A binder for the molybdopterin synthase sulfur carrier subunit has two kinds of chemistry to satisfy. The site offers phenylalanine, methionine and valine side chains that can be shielded from water, but they lie among charged residues and exposed loop backbone, which need polar partners if that water is taken away.

The target sequence is: MIKVLFFASYRDRLGCDQLEVDAGVATVAALKEELAQRGELWKTILQDRKTLVAVNQVMTKDSASISDGDEVAFFPPVTGG

The starting design, a minibinder of 94 residues, is: PSAEGEVREASKILEIFKKAVHDPNFKDQDVLKSGYALMAEQYLELARMLPKMSKSQRRKAEKYMSGFFSLIESAAKKGNKHAQRALKVIIAAQ

All structures and binding changes here come from computation, with nothing measured at the bench. The binder meets the target mainly through its first two helices, and each mutant is built on and compared with the baseline, the best design up to that point.

Ile13Tyr puts a large aromatic side chain into helix 1, where isoleucine rests against the target's Phe7. Following this substitution, the target is predicted to be bound worse than by the baseline. No reliable bound arrangement emerges, so the reason is an inference: the rigid ring and its hydroxyl may not fit the space beside Phe7.

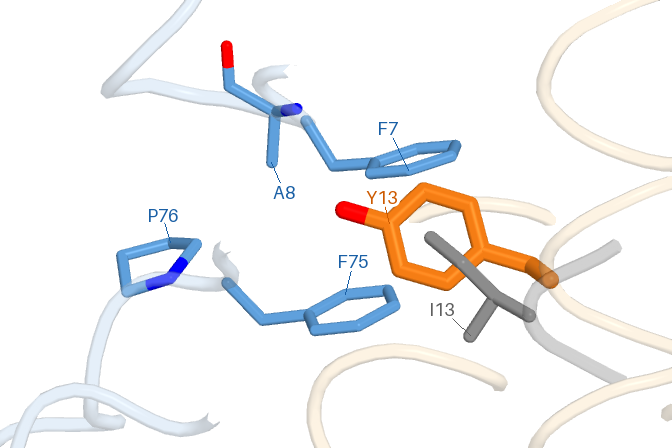
Ile13Tyr, with the old side chain in gray, the new one in orange, and the target's Phe7, Ala8, Phe75 and Pro76 in blue. Each close-up shows one of several predicted models, with close polar atoms joined by dashes; a bond that most other predictions lack is treated as absent in the text.

Glu9Leu replaces a helix 1 glutamate that lies against the target's Phe7, hydrogen bonds to the backbone of Ala8 and forms a salt bridge with Arg11. The computed call is that binding is down. Leucine's placement is uncertain, but a hydrocarbon can make neither polar interaction, which probably accounts for the loss.

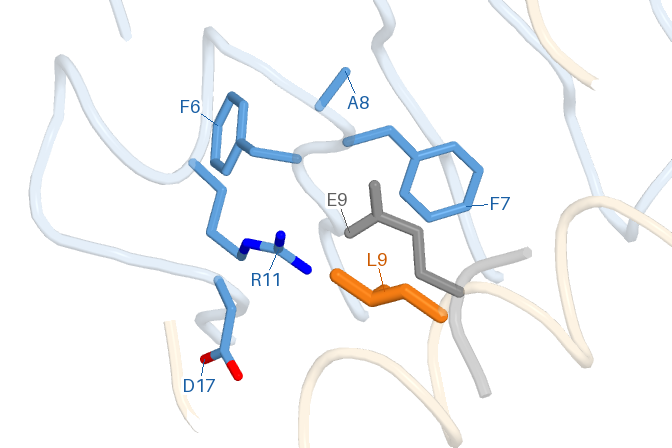
Glu9Leu beside the target's Phe7, Ala8 and Arg11.

Arg8Lys exchanges one positive side chain for another at a helix 1 position with no consistent target contact. With lysine there, predicted binding holds steady. It finds no lasting partner either, and the starting design remains the baseline.

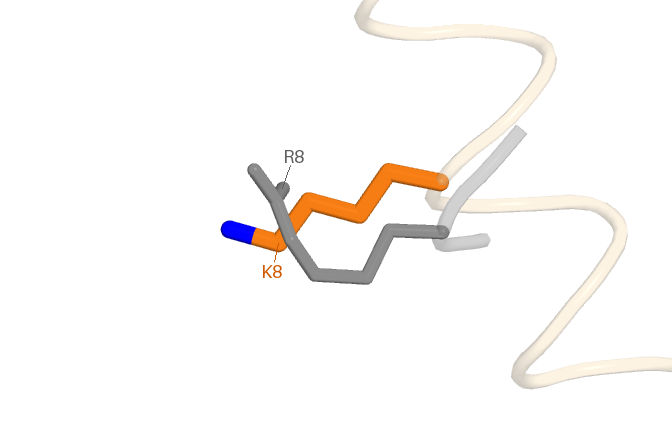
Arg8Lys, with no target residue near enough to be drawn.

Glu9Asp shortens by one carbon the acid that meets the target's Phe7, Ala8 and Arg11. The target is expected to be bound about as well as by the baseline. Aspartate keeps those interactions, while the binder's Gly5 backbone gains a hydrogen bond to Arg11 and its Val31 reaches the target's Met59. Set beside the leucine result, this suggests that the carboxylate matters more than the length of its tether.

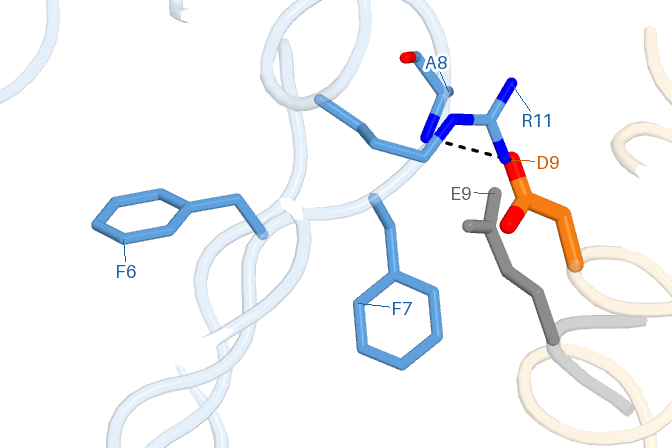
Glu9Asp beside the target's Phe7, Ala8 and Arg11.

Ala37Leu enlarges a helix 2 residue that sits against the target's Val78. Here the prediction is flat. Leucine extends along the target loop to Thr79 and Gly80 as well, but the extra contact may be too exposed to be worth much.

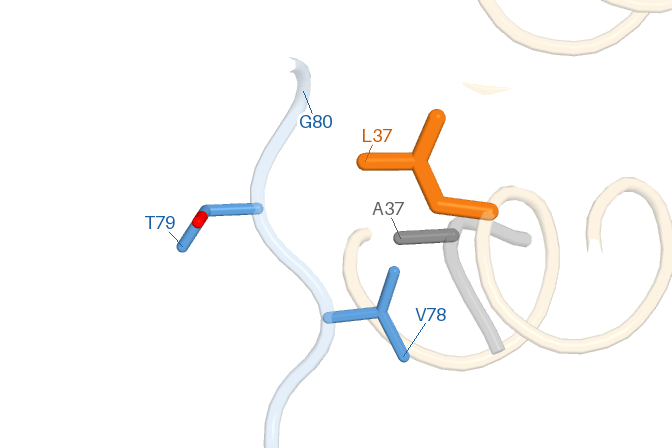
Ala37Leu with the target's Val78, Thr79 and Gly80.

Pro1Met changes the binder's first residue, which only grazes the target's Arg11. With methionine, modelled binding stays about level. The new side chain lies more fully against Arg11, though a chain end is often mobile and may make a poor anchor.

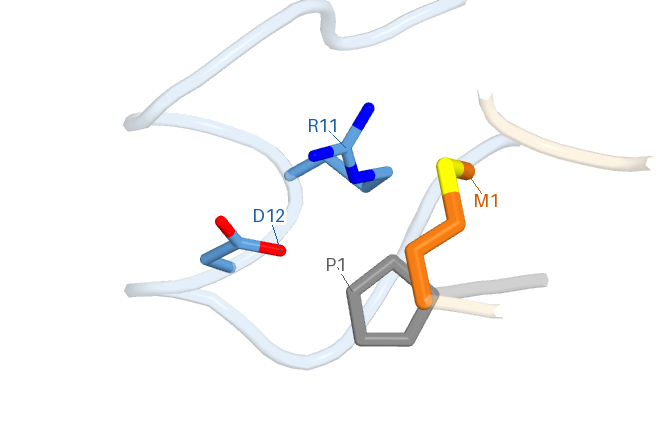
Pro1Met near the target's Arg11 and Asp12.

Lys12Arg alters a helix 1 lysine that leans on the target's Phe7 and pairs with its Glu71. Following the swap, predicted binding roughly matches the baseline. Arginine keeps the Phe7 contact but loses the salt bridge and approaches the target's positive Lys3, so the Glu71 pairing appears to be dispensable.

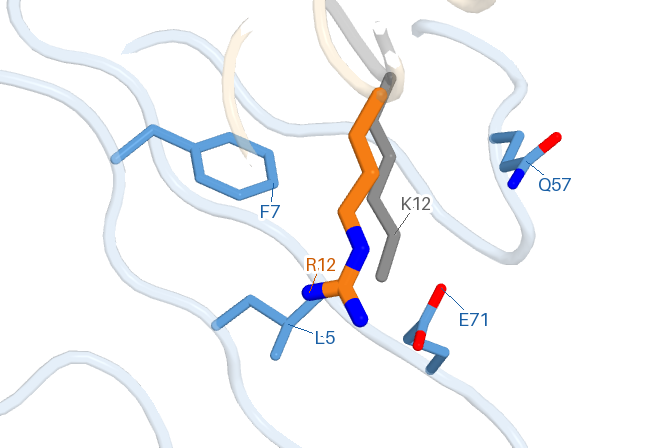
Lys12Arg among the target's Leu5, Phe7, Gln57 and Glu71.

Val31Leu/Ser34Phe adds bulk at two helix 2 positions that both touch the target's Leu52. The computed verdict is that binding is down. The mutant has no dependable placement on the target. Crowding is plausible, but this pair alone cannot show which substitution is responsible.

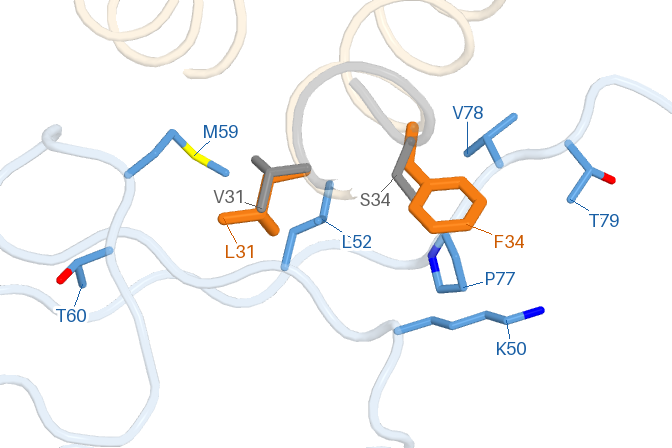
Val31Leu/Ser34Phe with target residues including Leu52, Met59 and Val78.

Glu9Lys/Phe26Tyr reverses the charge facing the target's Phe7, Ala8 and Arg11, and adds a hydroxyl to a binder loop residue resting on the target's Met59. With both changes, predicted binding weakens sharply, and the bound geometry is unresolved. Repulsion between the new lysine and Arg11 would fit the other results at position 9, although the tyrosine may contribute too.

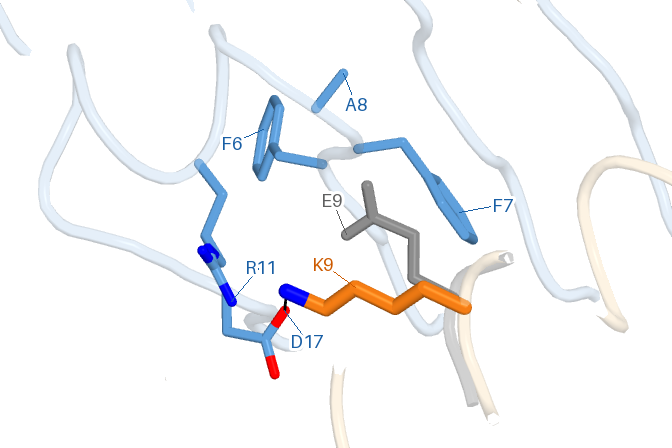
Glu9Lys beside the target's Phe7, Ala8 and Arg11.

Lys12Thr puts a short, neutral residue in place of the lysine that contacts the target's Phe7 and Glu71. The mutant is expected to bind about as well as the baseline, still the starting design. Threonine retains only the Phe7 contact, another sign that this salt bridge adds little.

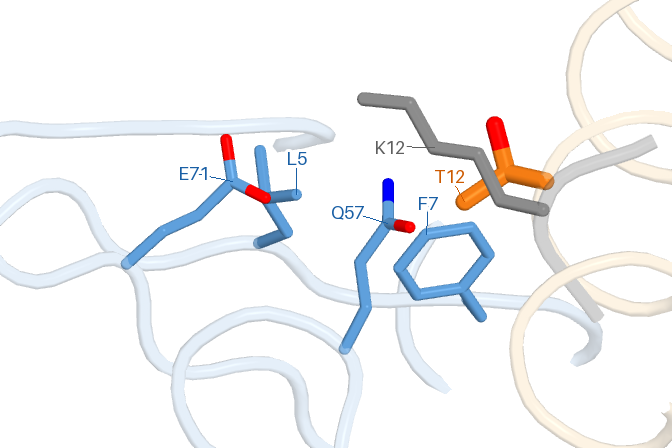
Lys12Thr among the target's Leu5, Phe7, Gln57 and Glu71.

Phe26Leu trades the binder loop's ring, which lies on the target's Met59, for a smaller branched side chain. The prediction is that binding is up, and this mutant becomes the baseline. Leucine only brushes Met59, while the binder's Ala37 gains contact with the target's Thr79. Less bulk may let the binder settle differently, but the contacts do not clearly explain the gain.

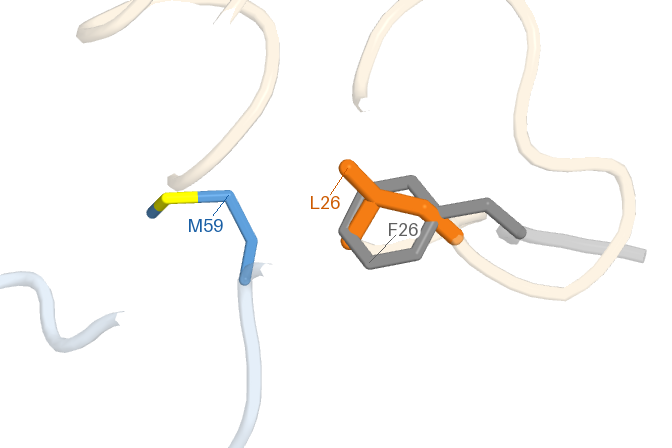
Phe26Leu next to the target's Met59.

Arg8Asp/Ala20Gly changes two helix 1 residues, an arginine with no regular target partner and an alanine that skims the target's Met59. With this pair, modelled binding falls steeply, leaving no trustworthy complex to inspect. Glycine may destabilize the helix, or the charge reversal may be unfavorable, and the two effects cannot be separated here.

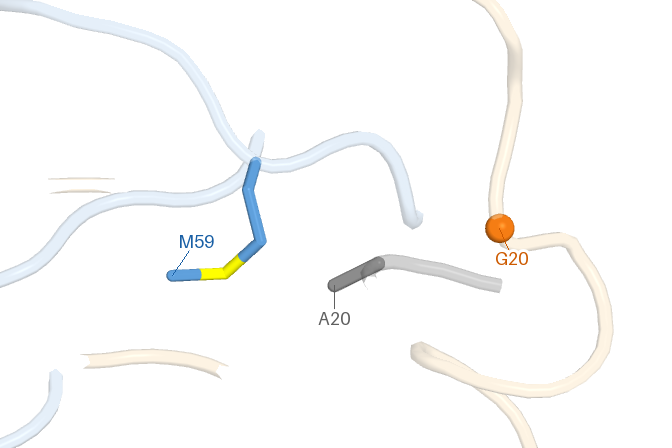
Ala20Gly next to the target's Met59.

Val31Leu now appears alone, lengthening the helix 2 valine that touches the target's Leu52. Following it, the target is predicted to be bound worse than by the baseline. Leucine contacts the target's Met59 instead, and the binder's Phe17 and Ala37 lose touch with the target's Phe75 and Thr79, respectively. One extra carbon seems to shift the fit of both helices, which may also have played a part in Val31Leu/Ser34Phe.

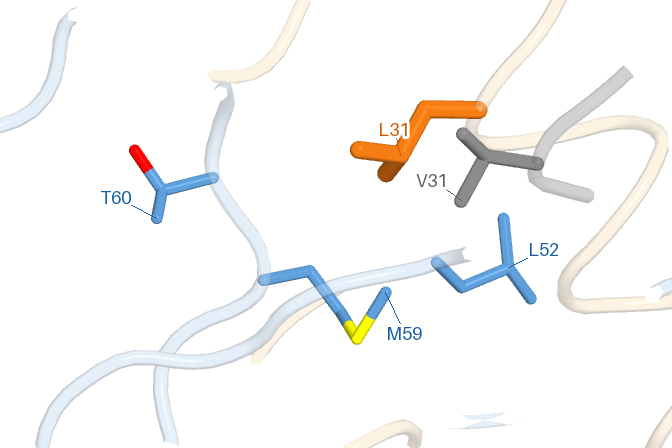
Val31Leu with the target's Leu52, Met59 and Thr60.

Lys12Arg/Ser34Thr changes a residue on each helix. In this baseline the lysine rests on the target's Phe7 and the serine on its Leu52. The computed call is flat, so neither substitution is kept. Arginine touches the target's Leu5 and Phe7 but sits near its like-charged Lys3, while threonine meets Leu52 and Val78. The binder's Val31 gains the target's Met59 and its Ala37 loses Thr79, so small gains and losses may cancel.

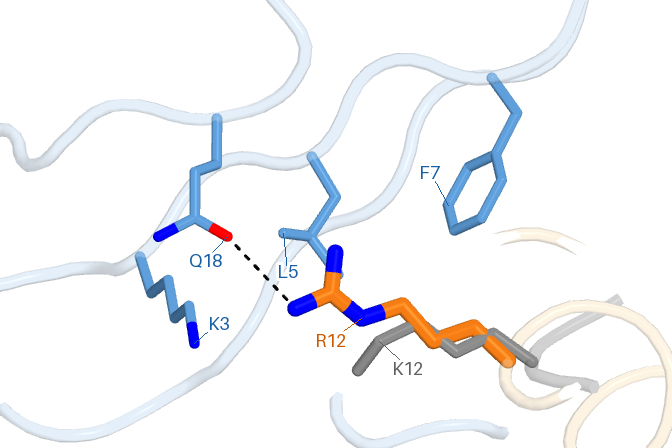
Lys12Arg with the target's Lys3, Leu5, Phe7 and Gln18.

Ile13Met gives helix 1 a longer, unbranched side chain where isoleucine meets the target's Phe7. With methionine, predicted binding improves greatly, and the substitution joins Phe26Leu in the baseline. Met13 reaches both Phe7 and Phe75 of the target, although the binder's Ala37 slips away from Thr79. A flexible, sulfur-containing chain can probably adapt to these aromatic rings in a way that the stiffer, bulkier tyrosine cannot.

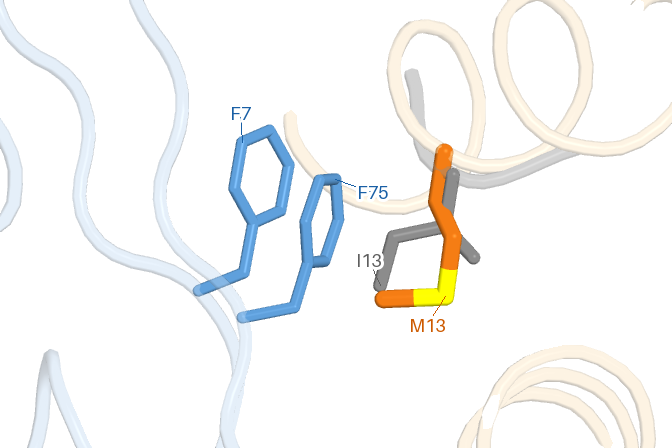
Ile13Met with the target's Phe7 and Phe75.

Glu6Leu/Glu15Lys removes two acids from helix 1. Glu6 forms a salt bridge with the target's Arg11, and Glu15 makes glancing contact with its Gln57. Following these substitutions, the target is predicted to be bound far better than by the baseline, and both are kept.

Leu6 hardly reaches Arg11, whereas Lys15 settles against Gln57. Elsewhere, the binder's Arg8 now pairs with the target's Asp17, and the binder's Glu45 pairs with Arg11 despite lying near the target's negative Asp12. The gain may come from this rearrangement of charge partners, but neither substitution can be credited alone.

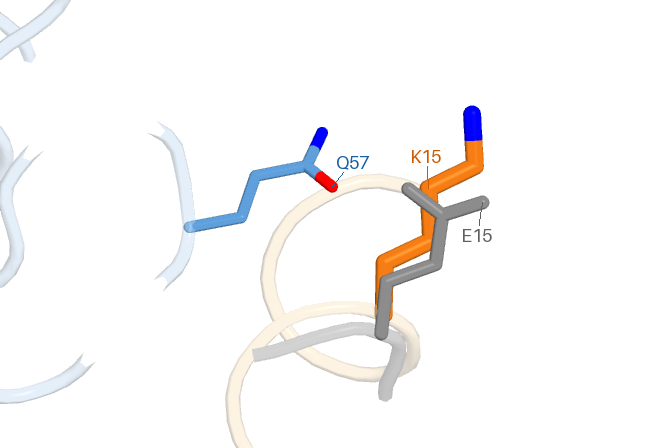
Glu15Lys next to the target's Gln57.

The best design overall is Glu6Leu/Ile13Met/Glu15Lys/Phe26Leu, which has a confidently modelled interface and is predicted to bind far better than the start. Its sequence is: PSAEGLVREASKMLKIFKKAVHDPNLKDQDVLKSGYALMAEQYLELARMLPKMSKSQRRKAEKYMSGFFSLIESAAKKGNKHAQRALKVIIAAQ

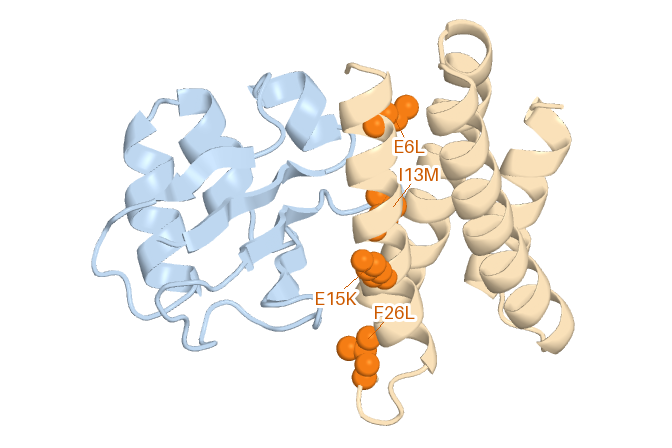
The final complex, with the target in pale blue, the binder in pale orange and the side chains that differ from the start as orange spheres.

The predictions favor a hydrophobic center that fits without crowding. On helix 1, that means flexible methionine at position 13 against the target's Phe7, though its Phe75 contact does not persist in the final complex. The binder's Ile16 and Phe17, never varied here, cover the target's Met59 and Phe75. On helix 2, Val31 meets Met59, while Ser34, Ala37 and Leu38 gather around the target's Val78, with the serine hydrogen bonding to its backbone. In the binder's loop, leucine is preferred to phenylalanine at position 26.

Around that center, the predictions favor an acid at binder position 9, either glutamate or aspartate, to engage the target's Arg11 and Ala8 backbone. They also favor Leu6 and Lys15, taken together, over two glutamates. Position 12 accepts lysine, arginine or threonine, all of which touch Phe7, and extra contact at positions 1 and 37 brings no clear benefit. They argue against leucine at 9, tyrosine at 13 and leucine at 31. Lysine at 9, tyrosine at 26, phenylalanine at 34, aspartate at 8 and glycine at 20 also deserve caution, though each is seen only as part of a pair.